# Mutational analysis of a nanobody designed against a Bacillus DNA-packaging protein

The starting design was a 126-residue nanobody modelled against a largely helical face of a DNA-packaging protein from Bacillus. All structures and binding outcomes described here were predicted computationally, and none was measured.

Target sequence: MKISLDEAKQYLRIDGSEDDDILTSFIVAAEEYLKDAGVTNTQAERYKIAVMILVTEWYENRGVSRVSDKASYSLQSLILQLR

Starting design: EVQLLESGGGLVQPGGSLRLSCAASGFTSDYRYSSWVRQAPGKGPEWVSGISKSGDIIYYADSVQGRFTISRDNSKNTLYLQMNSLRAEDTAVYYCARLGVGGGGYGSGGPALYSRGQGTLVTVSS

In silico complex, binder last:
């Protein structure tokens, strides 16, 4: 399921287009991460939530590949639901 | 570290087609995302399309959806943009770009490498 760049920008409260390429790169990376984690249900609204947890962590920490403990618990639960 | 070289630009009539190529050479770190970005005269950069390293995940800007196709050939380390049904508003310098692995621009991971080529000019003129 495609995650809209506009949706991501609204979620992160981004007003310009200067970061469109890097933001799209984080969306793509998040979808790959979830695919590698075994997610198959990409049509559920919860899939978009899982994507945005990852994108938010990476965008706010810019170039850091780790996920906070709190976000990890939420993401883990969503991954199990989406398998 | 990576050198990106775009080619395939030129002058074309509206409704025409062009295929852009981006050859990557030099010392490369692992990467996960490649993209095309364009810049029209007097405008800021506009993201056009992106593709994952695997090729499985592809995104297009609304302005080019259905007309442009991004693809890659990993054996040639080359990124492509097939541009069909070209319009005057597609006139721009087109750049390819990569996002490198290891991300941390502020020293908490490896360096973040956003590499971009020198560009190839596409002119669509009636």
């Amino acid at each position: 399921m495609k995650i809209s760049l506009d949706e991501a920008k609204q979620y992160l409260r981004i007003d310009g287009s200067e970061d469109d390429d890097i933001l799209t790169s984080f969306i793509v990376a998040a979808e790959e991460y979830l695919k590698d984690a075994g997610v198959t249900n990409t049509q559920a609204e919860r899939y978009k939530i899982a994507v945005m947890i990852l994108v938010t962590e990476w965008y706010e920490n810019r170039g850091v590949s780790r996920v906070s403990d709190k976000a990890s618990y939420s993401l883990q639960s969503l991954i199990l639901q989406l398998r | 570290e990576v050198q990106l070289l775009e080619s395939g630009g030129g002058l074309v009539q509206p409704g025409g087609s062009l295929r852009l190529s981006c050859a990557a050479s030099g010392f490369t770190s692992d990467y996960r995302y490649s993209s095309w970005v364009r810049q029209a005269p007097g405008k800021g950069p506009e993201w056009v399309s992106g593709i994952s390293k695997s090729g499985d995940i592809i995104y297009y800007a609304d302005s080019v959806q259905g007309r442009f196709t991004i693809s890659r050939d990993n054996s040639k380390n080359t990124l492509y943009l097939q541009m069909n049904s070209l319009r005057a508003e597609d006139t721009a310098v087109y750049y390819c770009a990569r996002l490198g692995v290891g991300g941390g621009g502020y020293g908490s991971g490896g360096p973040a490498l956003y590499s971009r080529g020198q560009g190839t000019l596409v002119t669509v003129s009636s």

Residues are numbered sequentially along each chain, without an antibody numbering scheme. The binder's CDR1 residues Tyr33 and Ser35 and CDR3 residue Tyr114 hydrogen-bonded to target Asp21, against which framework residues Val37 and Trp47 also rested. CDR2 lay further along the same helix, reaching target Val28, Glu31, Glu32 and Lys35. Each mutation was made in the best design so far and kept only if it improved the prediction.

## Ser35Arg

The first design placed arginine at CDR1 position 35, where serine had hydrogen-bonded to target Asp21. As modelled, the mutation appeared to impair binding severely. No reliable pose emerged. Although arginine can pair with aspartate, its long side chain may not have fitted so close to Asp21.

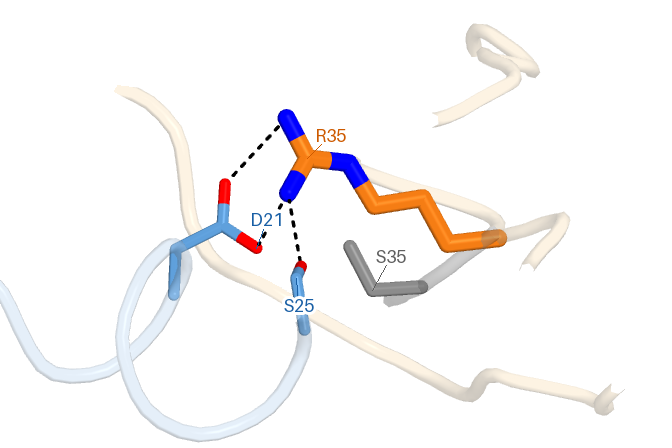
Ser35Arg beside target Asp21 and Ser25, with the old side chain in gray, the new one in orange and target residues in blue. Here and below, any dashes link polar atoms that lie close in one sampled model; the text follows the consensus of the predictions, so the two can differ.

## Tyr59Asp

Aspartate replaced CDR2 Tyr59, which had lain against target Lys2, Thr24, Ile27 and Val28 and hydrogen-bonded to Glu31 and the Ile3 backbone. With this mutation, predicted binding became far worse, and the binder's placement was uncertain. The change probably removed a broad packing surface while bringing a negative charge near target Glu31.

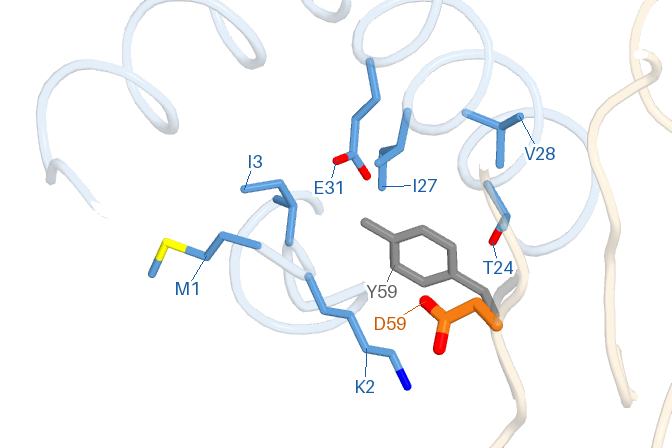
Tyr59Asp superimposed on the earlier pose, with target Met1, Lys2, Ile3, Thr24, Ile27, Val28 and Glu31.

## Arg32Trp

CDR1 Arg32, which only grazed target Glu32, was changed to tryptophan. This binder was predicted to fall far short of the best design so far and could not be placed reliably. So slight an original contact does not explain the loss, although the rigid indole may have been hard to accommodate.

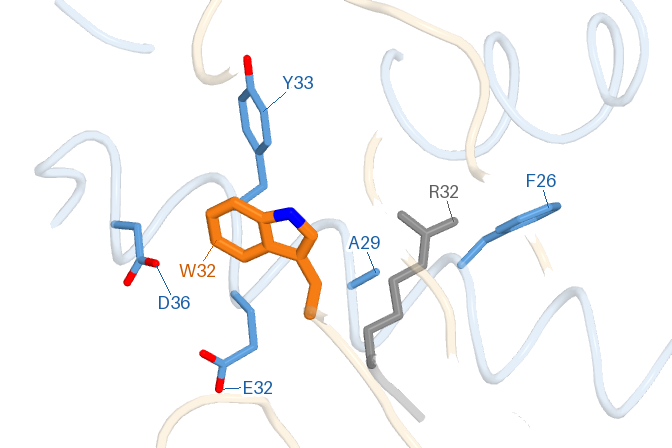
Arg32Trp with target Phe26, Ala29, Glu32, Tyr33 and Asp36.

## Ile57Leu

Leucine was modelled in place of CDR2 Ile57, which had packed against target Val28, Glu31 and Glu32. The mutation appeared to weaken predicted binding greatly, leaving no dependable pose. Because the two residues are isomers, the result suggested that the position of the branch mattered to the fit against the helix.

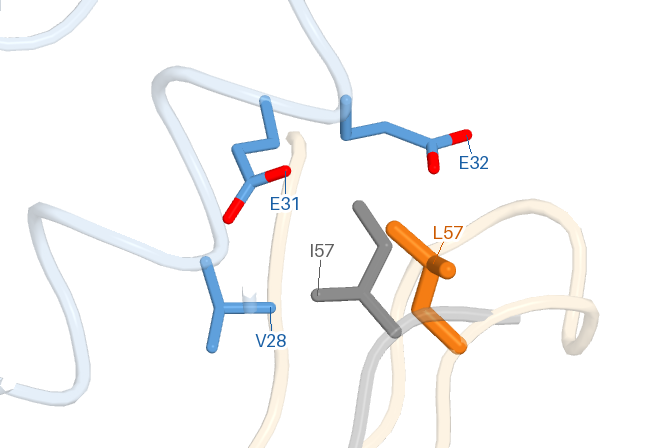
Ile57Leu beside target Val28, Glu31 and Glu32.

## Tyr59Ile

Binder Tyr59, bridging the target's N-terminal segment and the helix bearing Glu31, was changed to isoleucine. In this case, computed binding got worse, and the pose was unresolved. The penalty was smaller than with aspartate, perhaps because isoleucine remained hydrophobic despite lacking the reach and hydroxyl of tyrosine.

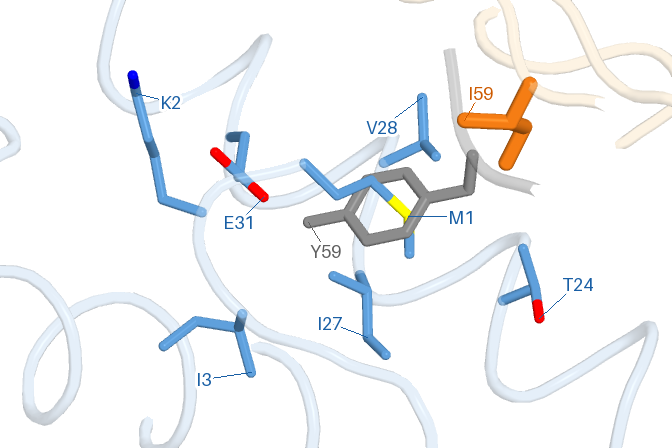
Tyr59Ile with target Met1, Lys2, Ile3, Thr24, Ile27, Val28 and Glu31.

## Gly104Ser

Serine replaced CDR3 Gly104, which had no consistent contact with the target. The resulting binder underperformed the best design so far in predicted binding. Its placement was unreliable, and contacts offered no explanation. Glycine may have permitted a loop conformation less accessible to serine.

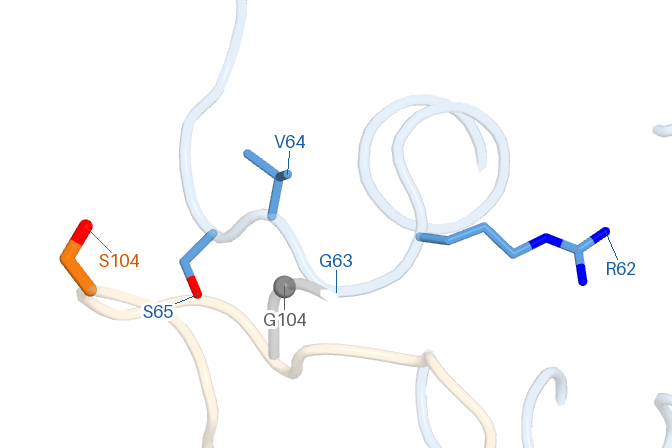
Gly104Ser overlaid on the earlier pose, with target Arg62, Gly63, Val64 and Ser65.

## Ser35Tyr

This design introduced tyrosine at binder Ser35, a hydrogen-bond partner of target Asp21. In the model it appeared to impair binding, and no trustworthy pose was obtained. Tyrosine retained a hydroxyl but presumably held it too far from the backbone to reproduce the serine's bond.

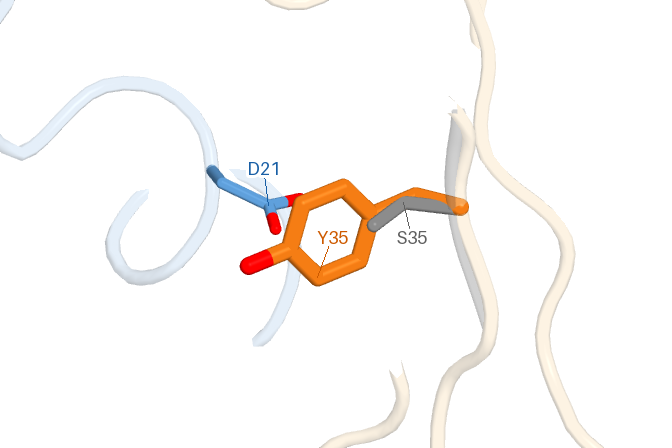
Ser35Tyr superimposed on the earlier pose, with target Asp21.

## Asp56Trp

CDR2 Asp56, which formed a salt bridge with target Lys35, was mutated to tryptophan. Here, expected binding deteriorated sharply. The complex was too uncertain to assign new contacts, but lost charge pairing, added bulk or both could have been responsible.

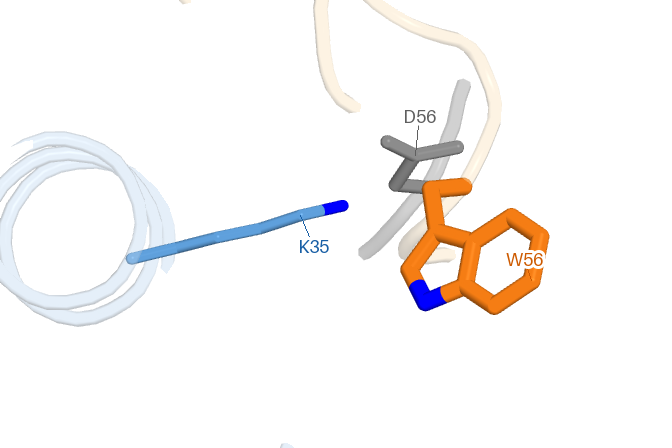
Asp56Trp beside target Lys35.

## Asp56Tyr

Tyrosine was then substituted for the same binder aspartate opposite target Lys35. This variant was predicted to trail the best design so far by a wide margin, again without a settled pose. The two results were consistent with a need for the salt bridge, although neither separated charge from size.

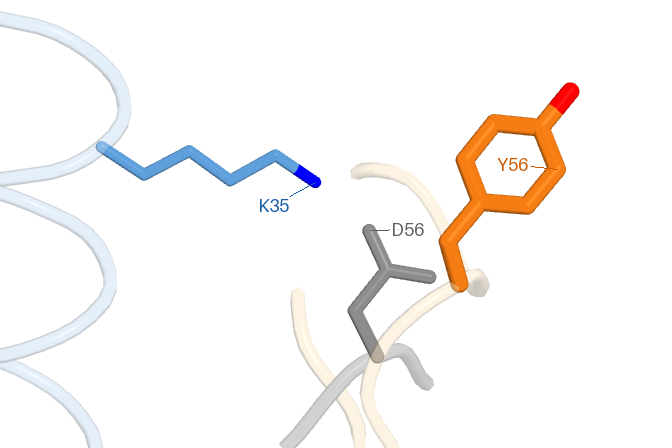
Asp56Tyr beside target Lys35.

## Ser35Asn

Asparagine was modelled at binder position 35, replacing the serine hydroxyl that bonded to target Asp21 with an amide. Predicted binding appeared heavily impaired, and the binder had no well-defined placement. Asparagine fared worse than the larger tyrosine, so size alone did not explain the series. The site more likely depended on serine's particular hydrogen-bond geometry.

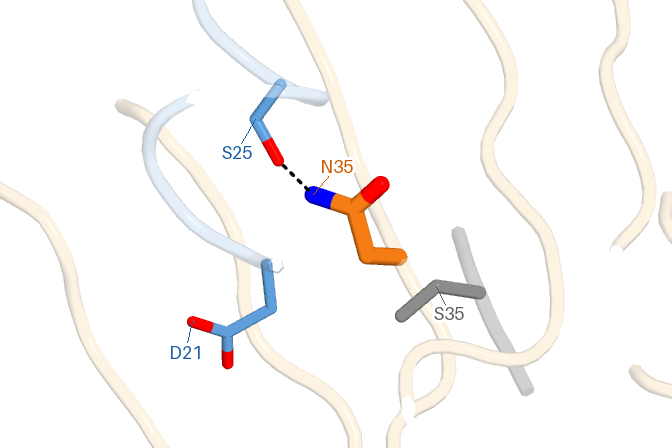
Ser35Asn with target Asp21 and Ser25.

## Ser52Tyr

CDR2 Ser52, which touched and hydrogen-bonded to target Glu32, became tyrosine. For this design, computed binding was much worse, and no credible pose was found. There was probably too little room for a ring between CDR2 and the target helix.

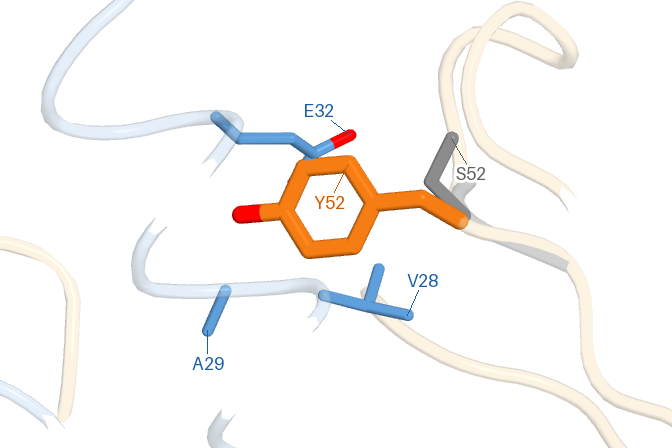
Ser52Tyr overlaid on the earlier pose, with target Val28, Ala29 and Glu32.

## Leu99Tyr

Tyrosine replaced CDR3 Leu99, which had rested against target Ser25. The binder with this mutation was predicted to outbind the best design so far, and Tyr99 was carried forward. The pose shifted, with Tyr99 hydrogen-bonding to target Asp21 and packing against Asp21, Ile22 and Ser25. The gain plausibly came from a ring that covered more of the helix while offering the carboxylate a hydroxyl donor.

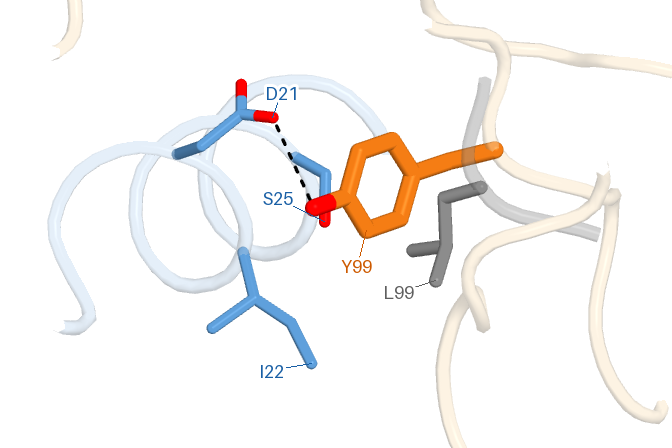
Leu99Tyr with target Asp21, Ile22 and Ser25.

## Gly107Asn

On the Tyr99 background, asparagine was modelled in place of CDR3 Gly107, which brushed target Ser65 and Val67. It appeared to leave predicted binding essentially unaffected and was not retained. Asn107 made only marginal contact with Ser65, while binder Tyr106 gained packing against target Tyr33. Position 107 seemed peripheral enough to tolerate this side chain.

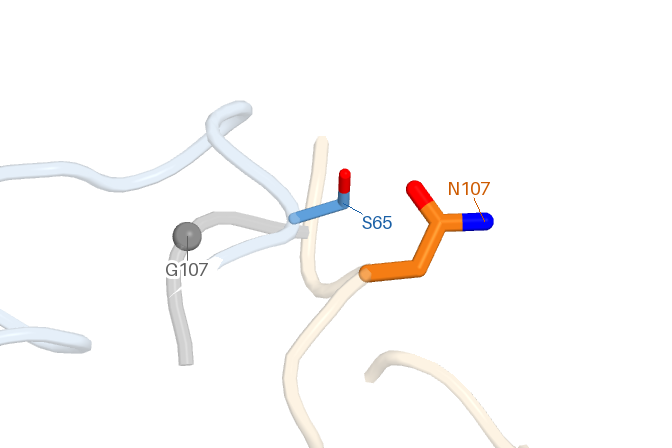
Gly107Asn beside target Ser65, with the previous binder superimposed on the new pose.

## Tyr59Leu

Leucine replaced binder Tyr59, which now packed against target Lys2, Ile3, Thr24, Ile27 and Val28 and still bonded to Glu31 and the Ile3 backbone. With leucine, modelled binding got worse. Leu59 touched only Thr24. Binder Tyr33 exchanged its hydrogen bond to target Asp21 for one to Thr24, and binder Tyr106 gained contact with target Tyr33. As with isoleucine, an aliphatic side chain apparently could not span the surface covered by tyrosine.

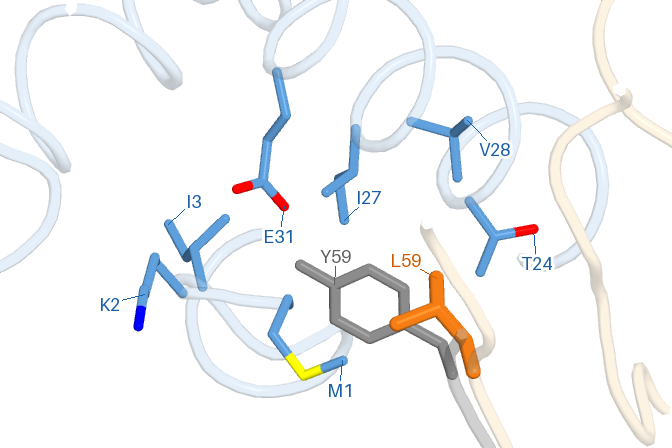
Tyr59Leu with target Met1, Lys2, Ile3, Thr24, Ile27, Val28 and Glu31.

## Ser52Tyr

Ser52Tyr was repeated in the Tyr99 binder, where Ser52 lay against target Glu32 without a hydrogen bond. The variant was predicted to bind far less well than the best design so far, and its pose was indeterminate. With no hydrogen bond to lose this time, crowding became the likelier explanation.

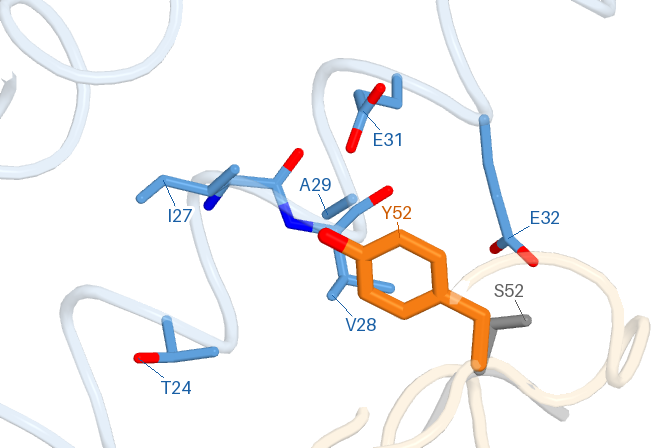
Ser52Tyr superimposed on the earlier pose, with target Thr24, Ile27, Val28, Ala29, Glu31 and Glu32.

## Ser52Ile

This design substituted isoleucine for binder Ser52, next to target Glu32. In the prediction it appeared to damage binding severely and gave no reliable complex. Since a branched aliphatic residue was tolerated no better than a ring, the position probably required a small, perhaps polar, side chain.

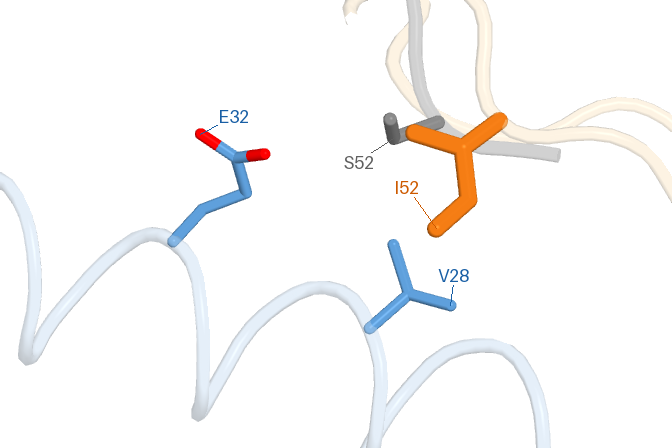
Ser52Ile beside target Val28 and Glu32.

## Tyr33Ser

Serine replaced the binder's Tyr33, which had hydrogen-bonded to target Asp21 and lain across Thr24, Ser25 and Val28. Here, predicted binding became far worse. Ser33 kept only the Val28 contact, and binder Ser35 also lost its bond to Asp21. The tyrosine therefore seemed both to supply packing and to help hold CDR1 in position.

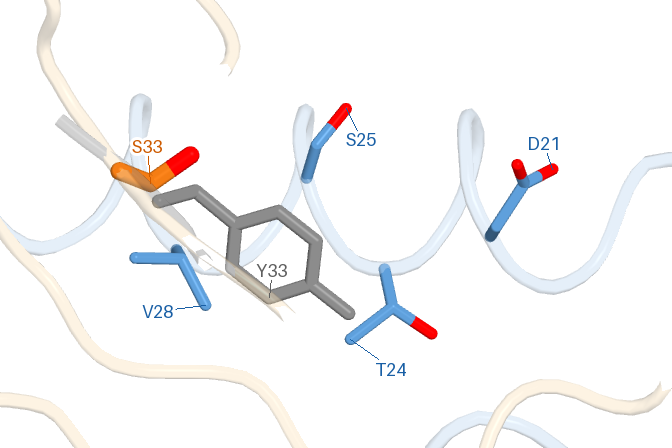
Binder Tyr33Ser with target Asp21, Thr24, Ser25 and Val28.

## Tyr33Trp

The same binder tyrosine, spanning target Asp21 to Val28, was changed to tryptophan. This binder was computed to underperform the best design so far by a large margin and could not be positioned with confidence. Taken with the serine result, this suggested that neither a ring nor a hydroxyl sufficed alone, and that tyrosine combined them at a suitable length.

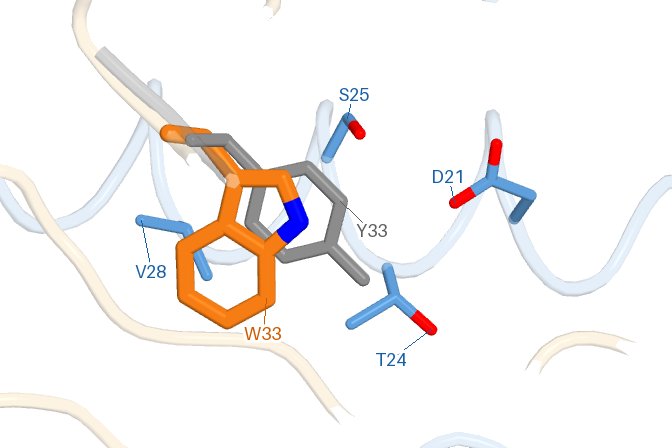
Binder Tyr33Trp with target Asp21, Thr24, Ser25 and Val28.

## Arg32Thr

Threonine was modelled in place of binder Arg32, which in the Tyr99 design formed a salt bridge with target Glu32. The mutation appeared to enhance predicted binding and was retained. Thr32 only skimmed target Val28, but binder Ser52 regained its hydrogen bond to Glu32. A smaller residue may have freed the glutamate to engage CDR2, an interpretation that also fitted the poor result with bulky tryptophan.

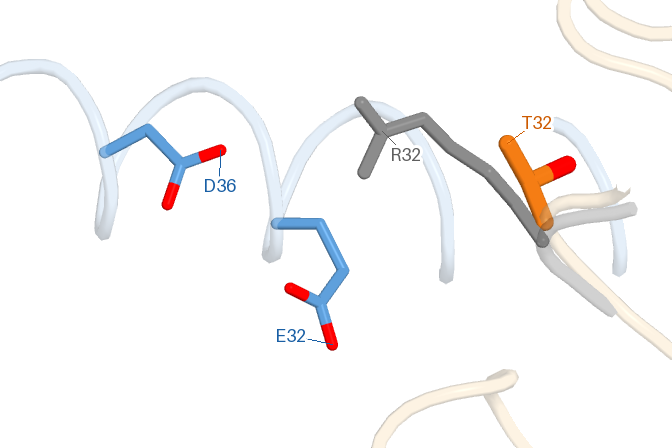
Arg32Thr beside target Glu32 and Asp36.

## The resulting design

The best design overall was Arg32Thr/Leu99Tyr. Its predicted binding was far better than that of the starting design, although its interface was modelled with only moderate confidence.

Final sequence: EVQLLESGGGLVQPGGSLRLSCAASGFTSDYTYSSWVRQAPGKGPEWVSGISKSGDIIYYADSVQGRFTISRDNSKNTLYLQMNSLRAEDTAVYYCARYGVGGGGYGSGGPALYSRGQGTLVTVSS

In this complex, CDR3 contacts extended beyond Tyr99. Binder Pro111 lay against target Ser25, Phe26, Ala29 and Trp58, binder Ser108 made a backbone hydrogen bond to Trp58, and binder Tyr106 met target Val67, Ser72 and Leu75. Framework Asp62 sat close to target Asp6, a potentially repulsive pairing that was not tested.

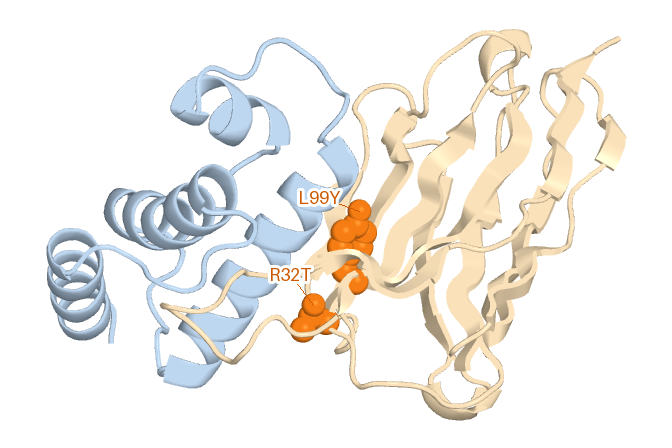
The final complex, with the target in pale blue, the binder in pale orange and the side chains introduced by Arg32Thr/Leu99Tyr as orange spheres.

## What the predictions favored

The predictions favored a binder that surrounded target Asp21 with hydroxyl groups of the appropriate reach: tyrosines at binder positions 33 and 99, whose rings also covered the helix, and serine at 35. Further along that helix, they favored a small serine at binder position 52, aspartate at 56 opposite target Lys35, and isoleucine at 57. Tyrosine at binder position 59 linked the helix to the target's N-terminal segment. At binder position 32, compact threonine was preferred even at the cost of a salt bridge. Binder Val37, Trp47, Ser54, Tyr106 and Pro111 also lined the interface, but their preferences were not examined.

The changes to avoid, according to the predictions, were bulky residues at binder positions 32, 35 and 52, aromatic replacements for Asp56, and loss of the tyrosine at 33 or 59. Even the modest mutations Ile57Leu, Ser35Asn and Gly104Ser reduced predicted binding, so neither chemical similarity nor a lack of direct contact ensured that a mutation would be tolerated.